# Substitutions in a minibinder against NATD1

A helix-borne tryptophan stands out at this site on protein NATD1 from teleost fish, beside strands that carry a valine, two acidic side chains and several other polar ones. The binder is a 64-residue miniprotein that meets this surface with two helices and the loop between them. All structures and binding outcomes here are computed, not measured.

Target sequence: ETARIKTMRPSSLVTSPPDSRPAVVMAQAAQMNVLDINTPLRVEHDKKRRQFNIRLNGSHDRAVLLYEYVGKKTVDLQHTEVPEAYRGREIAKHLAKAAMDFVVEEDLKAHLTCWYIQKYVKENPHPHYLEHILH

Starting binder: SNMSEEEVQALRSELYEKFKSYMLSDFRQEAGDPNYLLTDEEIRFMYANVYKAVEFEIKAALAQ

Predicted starting complex, target first:
Amino acid sequence: ETARIKTMRPSSLVTSPPDSRPAVVMAQAAQMNVLDINTPLRVEHDKKRRQFNIRLNGSHDRAVLLYEYVGKKTVDLQHTEVPEAYRGREIAKHLAKAAMDFVVEEDLKAHLTCWYIQKYVKENPHPHYLEHILH
Amino acid sequence: SNMSEEEVQALRSELYEKFKSYMLSDFRQEAGDPNYLLTDEEIRFMYANVYKAVEFEIKAALAQ
């Protein structure tokens, strides 16, 4: 997995017990859930940084998929990371779809180093994806 | 080794990235260009060696 990459995660989630009424604590919890549930998932493609990303919590949390050009028309789809708090919400599949669509749109060859993308393609074996995959 | 299939695949991916990055860096240093793009032949050579190295390490890890 990518445990070493996840070390920048969630130390900011510690809260003191409130001196205030329980309603304030409930409101904060409800607000976080609403933001997580109602935030539209938009995949952004940063071609300069060679990554796809989704902003999750007001731009502080991101899910990312990293790739690299190894040849002029060949990319390596290297690594997918979703913050632990957002796992189980199928966020990684949106990144994988965007990456494979990019590979097809640009007529690239892709090596799938990231096992999640291998899984995604196995579960979505569209011929137009498959013809662009190395080996 | 007591690794689950999921743990093995995660390790395989980590090793692929590590070895690929090492070889790519070596190609770029040899070319004197940190953005050097490999030819098709160099790509095949790189991944063939990466796969072999990764398979060796996976077998060693499973033998523990």

Each mutant is made from the running best and compared with it.

## 1. R28H

Binder R28, in helix 1, forms a salt bridge with target E68 and a hydrogen bond to the backbone of Y69. Histidine here brings a large predicted loss. H28 holds no steady contact, the pose shifts, and binder S13 loses its hydrogen bonds. Histidine is probably too short and too weakly charged to replace arginine.

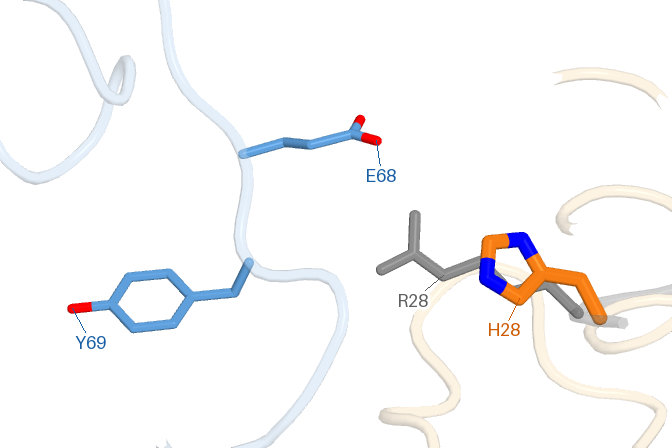
R28H near target E68 and Y69, with the old side chain gray, the new one orange and target residues blue. Throughout, dashed lines are the polar contacts of just the one model drawn; only those that persist from model to model count as bonds in the text.

## 2. L24V

Binder L24, in helix 1, only grazes target E68 and V70. With valine, the predicted loss is large, and the binder cannot be placed reliably. Such light contacts explain little, though valine's shorter reach and poorer fit to helices may matter.

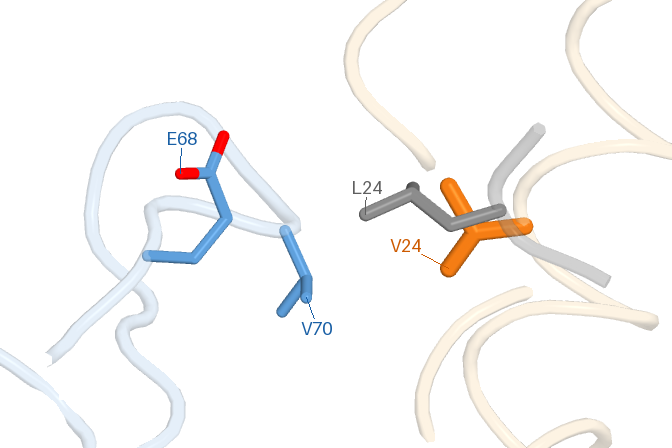
L24V beside target E68 and V70.

## 3. L38R and Y47R

In the binder's loop, L38 makes a backbone-to-backbone hydrogen bond with target V70. Binder Y47, in helix 2, hydrogen-bonds to target D76 and rests against H111. The two arginines give a large predicted loss and leave no dependable pose. Either could disrupt packing, and this mutant does not separate them.

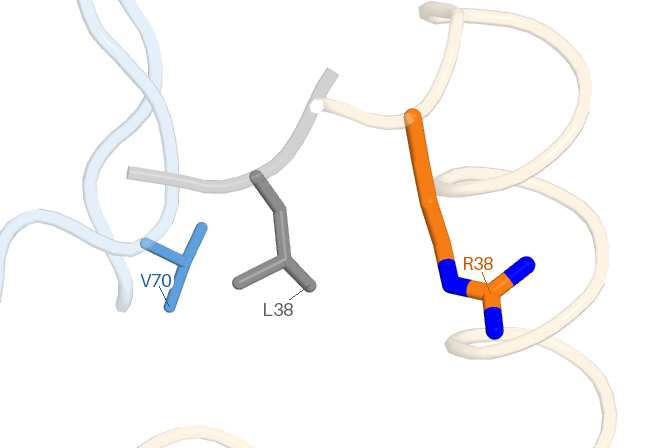
L38R near target V70, with the mutant laid onto the earlier pose.

## 4. E14Y and E17A

In binder helix 1, E14 has no steady contact, while E17 lies against target Q78, close to the like charge of D76. The prediction is essentially unchanged, and neither substitution is kept. In a shifted pose, Y14 meets target P10 and A17 brushes T113. New packing and reduced repulsion may offset the lost contact.

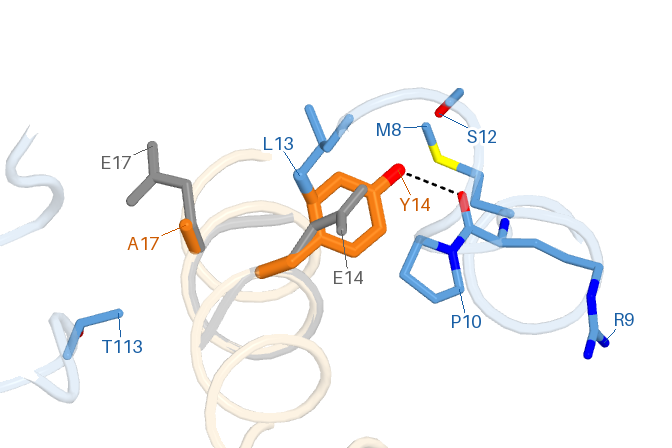
E14Y and E17A with target M8, R9, P10, S12, L13 and T113, the old binder laid onto the new pose.

## 5. S13I and I43Y

Binder S13, in helix 1, hydrogen-bonds to the target backbone at T113 and W115. Binder I43, in helix 2, sits against target V70 and T74. A large predicted loss follows, with no trustworthy placement. Isoleucine lacks serine's hydroxyl and tyrosine may crowd the strands, so either could be responsible.

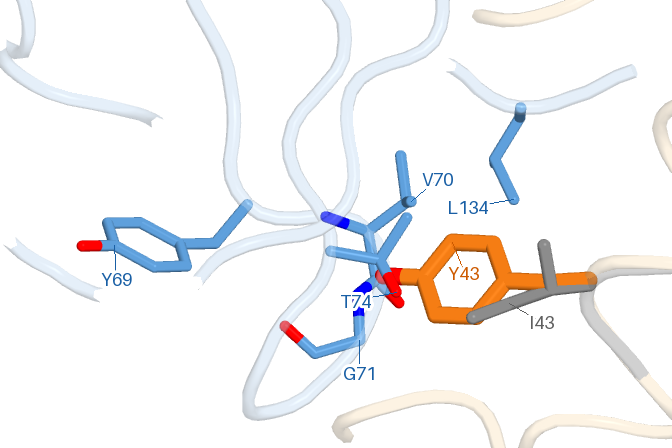
I43Y laid onto the earlier pose, among target Y69, V70, G71, T74 and L134.

## 6. K20E

Binder K20, in helix 1, lies against target D76 and Q78. Reversing its charge causes a large predicted loss, and the pose becomes uncertain. The likely reason is repulsion between the new glutamate and target D76.

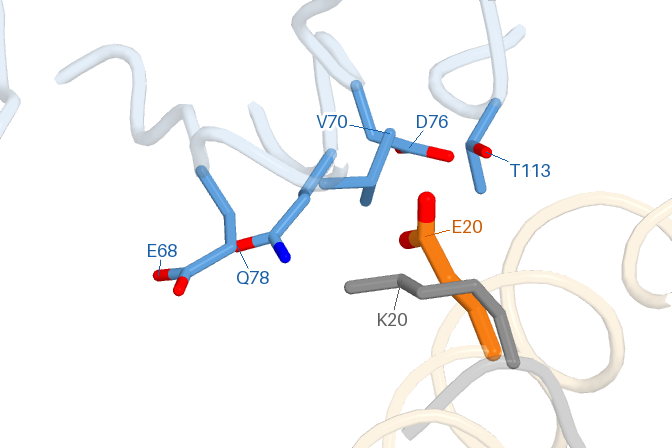
K20E laid onto the earlier pose, with target E68, V70, D76, Q78 and T113.

## 7. A10E

Binder A10, in helix 1, makes glancing contact with target W115. Glutamate yields a predicted gain and joins the running best. E10 touches W115 just as lightly, so the contacts do not explain the improvement.

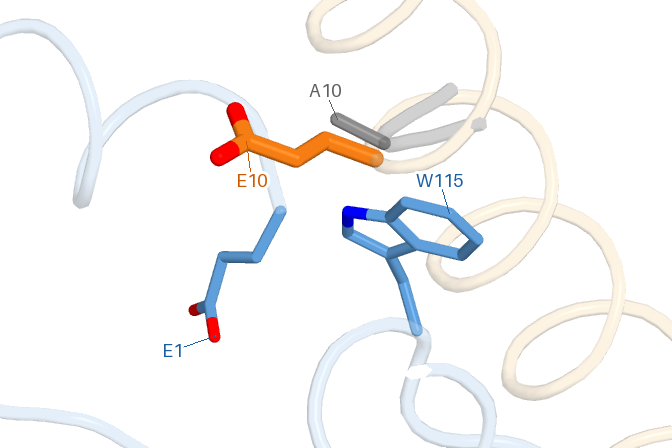
A10E with target E1 and W115.

## 8. Y47L

Binder Y47 offers a hydrogen bond to target D76 and leans on H111. Changing it to leucine produces a large predicted loss, without a reliable pose. Hydrophobic bulk alone seems insufficient here: the position probably needs tyrosine's hydroxyl, its flat ring, or both.

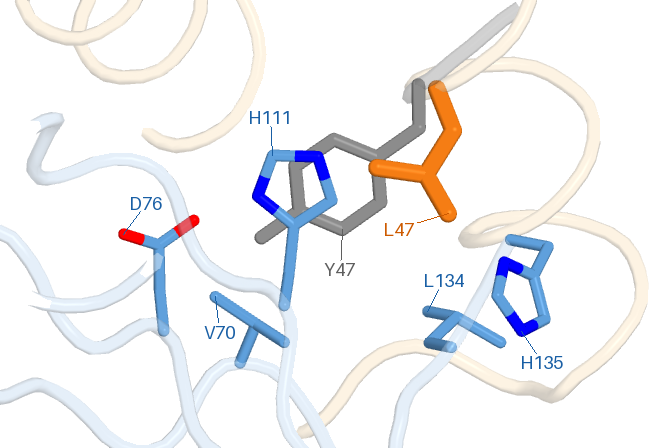
Y47L laid onto the earlier pose, with target V70, D76, H111, L134 and H135.

## 9. M46Y

Binder M46, in helix 2, rests on target V70. Tyrosine is a predicted gain and is carried forward. Y46 keeps the V70 contact and adds a hydrogen bond to target D76. As the pose shifts, binder E17 reaches the backbone of target H79 and binder K20 forms a salt bridge with D76, while binder I43 draws back from V70. The gain may come from this wider polar network.

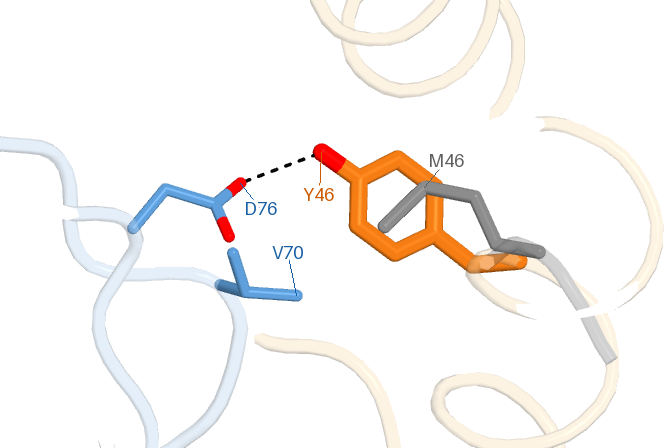
M46Y with target V70 and D76.

## 10. E14V

Binder E14 has no lasting contact with the target. Valine here results in a large predicted loss. V14 also has no steady partner, but binder E17 loses its bond to the backbone of target H79. Since tyrosine was tolerated in mutant 4, valine's branching close to the helix backbone is a likelier cause than the missing charge.

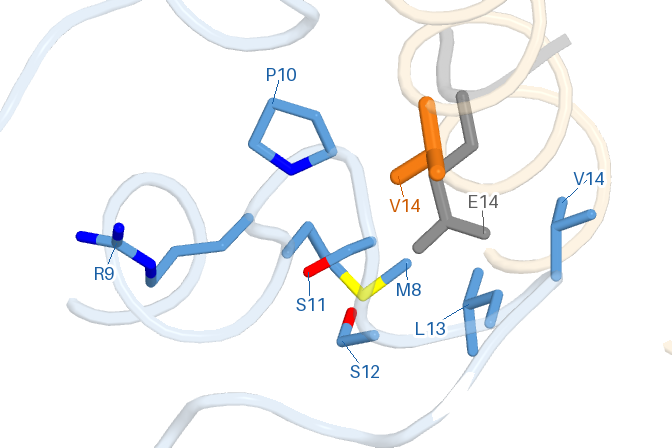
E14V with target M8, R9, P10, S11, S12, L13 and V14.

## 11. E17P

Binder E17 now lies against target H79 and hydrogen-bonds to its backbone and side chain. The predicted loss with proline is large. P17 meets target T113 in a shifted pose, and binder S13, Y16 and K20 each lose a contact. Alanine was tolerated in mutant 4, which suggests that proline distorts helix 1.

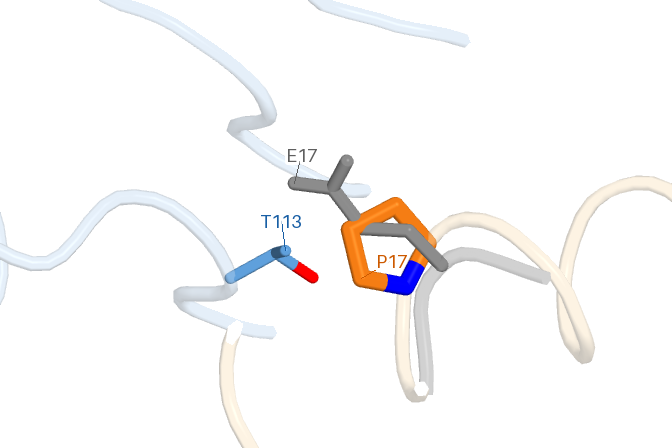
E17P near target T113, with the old binder laid onto the new pose.

## 12. L38H

Binder L38 now packs against target V70 as well as pairing with its backbone. Histidine leads to a large predicted loss, and no convincing pose emerges. Histidine could in principle make the same backbone bond, so leucine's side chain may help hold the loop in position.

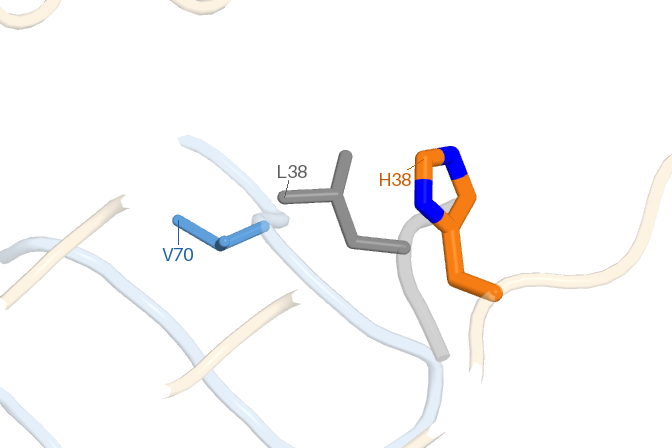
L38H laid onto the earlier pose beside target V70.

## 13. Y16L and L24F

In binder helix 1, Y16 lies against target H111 and T113, and L24 against target V70. Together the substitutions give a predicted loss. F24 stays on V70, but L16 only skims T113. The pose shifts, and although some new packing appears, binder E17 and K20 lose hydrogen bonds. That trade may explain the result, which cannot be assigned to either substitution alone.

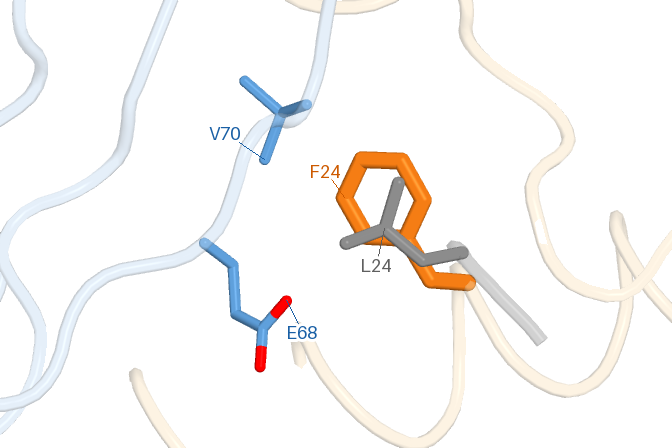
L24F with target E68 and V70.

## 14. R28N and I43L

Binder R28 pairs with target E68 and the Y69 backbone, while binder I43 lightly touches target V70, G71 and T74. This mutant shows a large predicted loss. The binder adopts a different pose, with N28 grazing target I5 and L43 grazing T113. Losing the salt bridge is a plausible cause, as in mutant 1, though I43L may contribute.

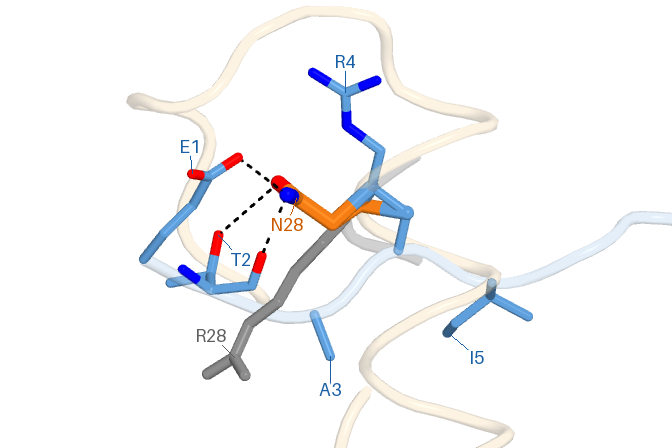
R28N with target E1, T2, A3, R4 and I5, the old binder laid onto the new pose.

## 15. Y16R and K20I

Binder Y16 rests on target H111 and T113. Binder K20 hydrogen-bonds to both and forms a salt bridge with target D76. The pair delivers a predicted gain, and both enter the running best.

The new side chains make only faint contact, R16 with target T113 and Q118, and I20 with D76 and Q78. In the shifted pose, binder E6 gains a salt bridge with target K119, and binder E17 and I43 settle on target Q78 and V70 respectively. Binder L38 and Y46 stop packing against V70, and E17 loses its bond to the H79 backbone. The benefit may lie in the overall repositioning, and neither substitution can be credited alone.

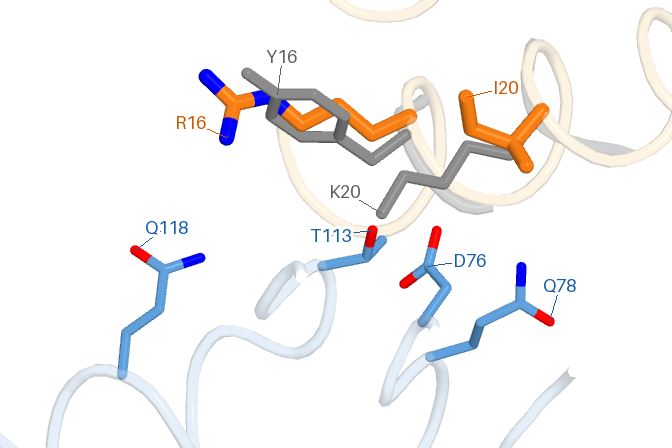
K20I and Y16R with target D76, Q78, T113 and Q118, the old binder laid onto the new pose.

## 16. L38Q

Binder L38 retains its backbone bond with target V70. Glutamine gives a large predicted loss and an unresolved pose. Like arginine and histidine before it, it is more polar than leucine, supporting the idea that the loop needs a hydrophobic side chain here.

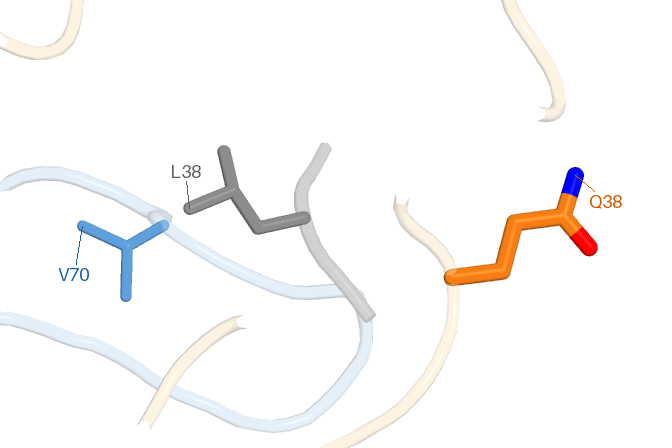
L38Q laid onto the earlier pose beside target V70.

## 17. Y46M

Binder Y46 now lies against target R4 and I5 and hydrogen-bonds to their backbone. Restoring methionine leaves the prediction about level, so the running best keeps tyrosine. M46 returns to target V70 as the pose shifts. Binder R16 gains a hydrogen bond to target T113, while binder Y51 loses one to target H111. These exchanges may cancel, suggesting that tyrosine's advantage depends on its neighbors.

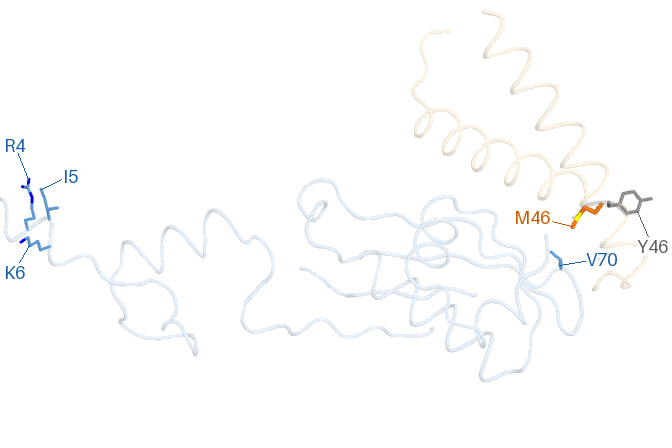
Y46M with target R4, I5, K6 and V70.

## 18. F19H and Y36M

Binder F19, in helix 1, just reaches target M8, and Y36, in the binder's loop, has no steady target partner. There is no clear predicted gain or loss, and the running best stands. Neither new residue holds a contact, so both probably lie outside the working interface.

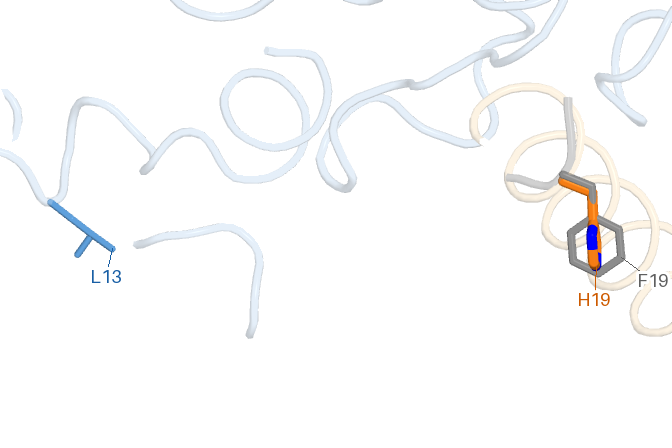
F19H with target L13.

## What this target wants from a binder

The overall best is mutant 15, which carries A10E, Y16R, K20I and M46Y. It shows a large predicted gain over the start and has a confidently modelled interface.

Final binder: SNMSEEEVQELRSELREKFISYMLSDFRQEAGDPNYLLTDEEIRFYYANVYKAVEFEIKAALAQ

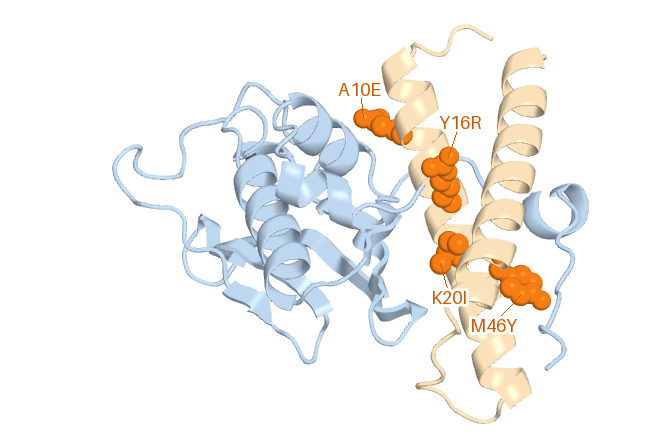
The final complex, with the target pale blue, the binder pale orange and side chains that differ from the start as orange spheres.

The predictions favor a firm hold on the target's strands: arginine at binder position 28 for target E68, tyrosine at 47 for target D76 and H111, and leucines at 24 and 38 by target V70, the latter bonding through its backbone. Binder L37 and I43 add hydrophobic packing nearby. Around target W115, binder S13 supplies a small hydroxyl for backbone hydrogen bonds, while binder Q9 and E6 lie against the tryptophan and E6 pairs with target K119.

The predictions also favor binder E10, for unclear reasons, and R16 with I20 as a pair. At position 46, tyrosine and methionine do about equally well in the final setting.

They disfavor an acid at binder position 20 facing target D76, polar residues at 38, leucine at 47 and shorter replacements for R28. Helix 1 also fares badly with valine at 14 or 24 or proline at 17, so its shape probably matters even where a side chain makes little contact with the target.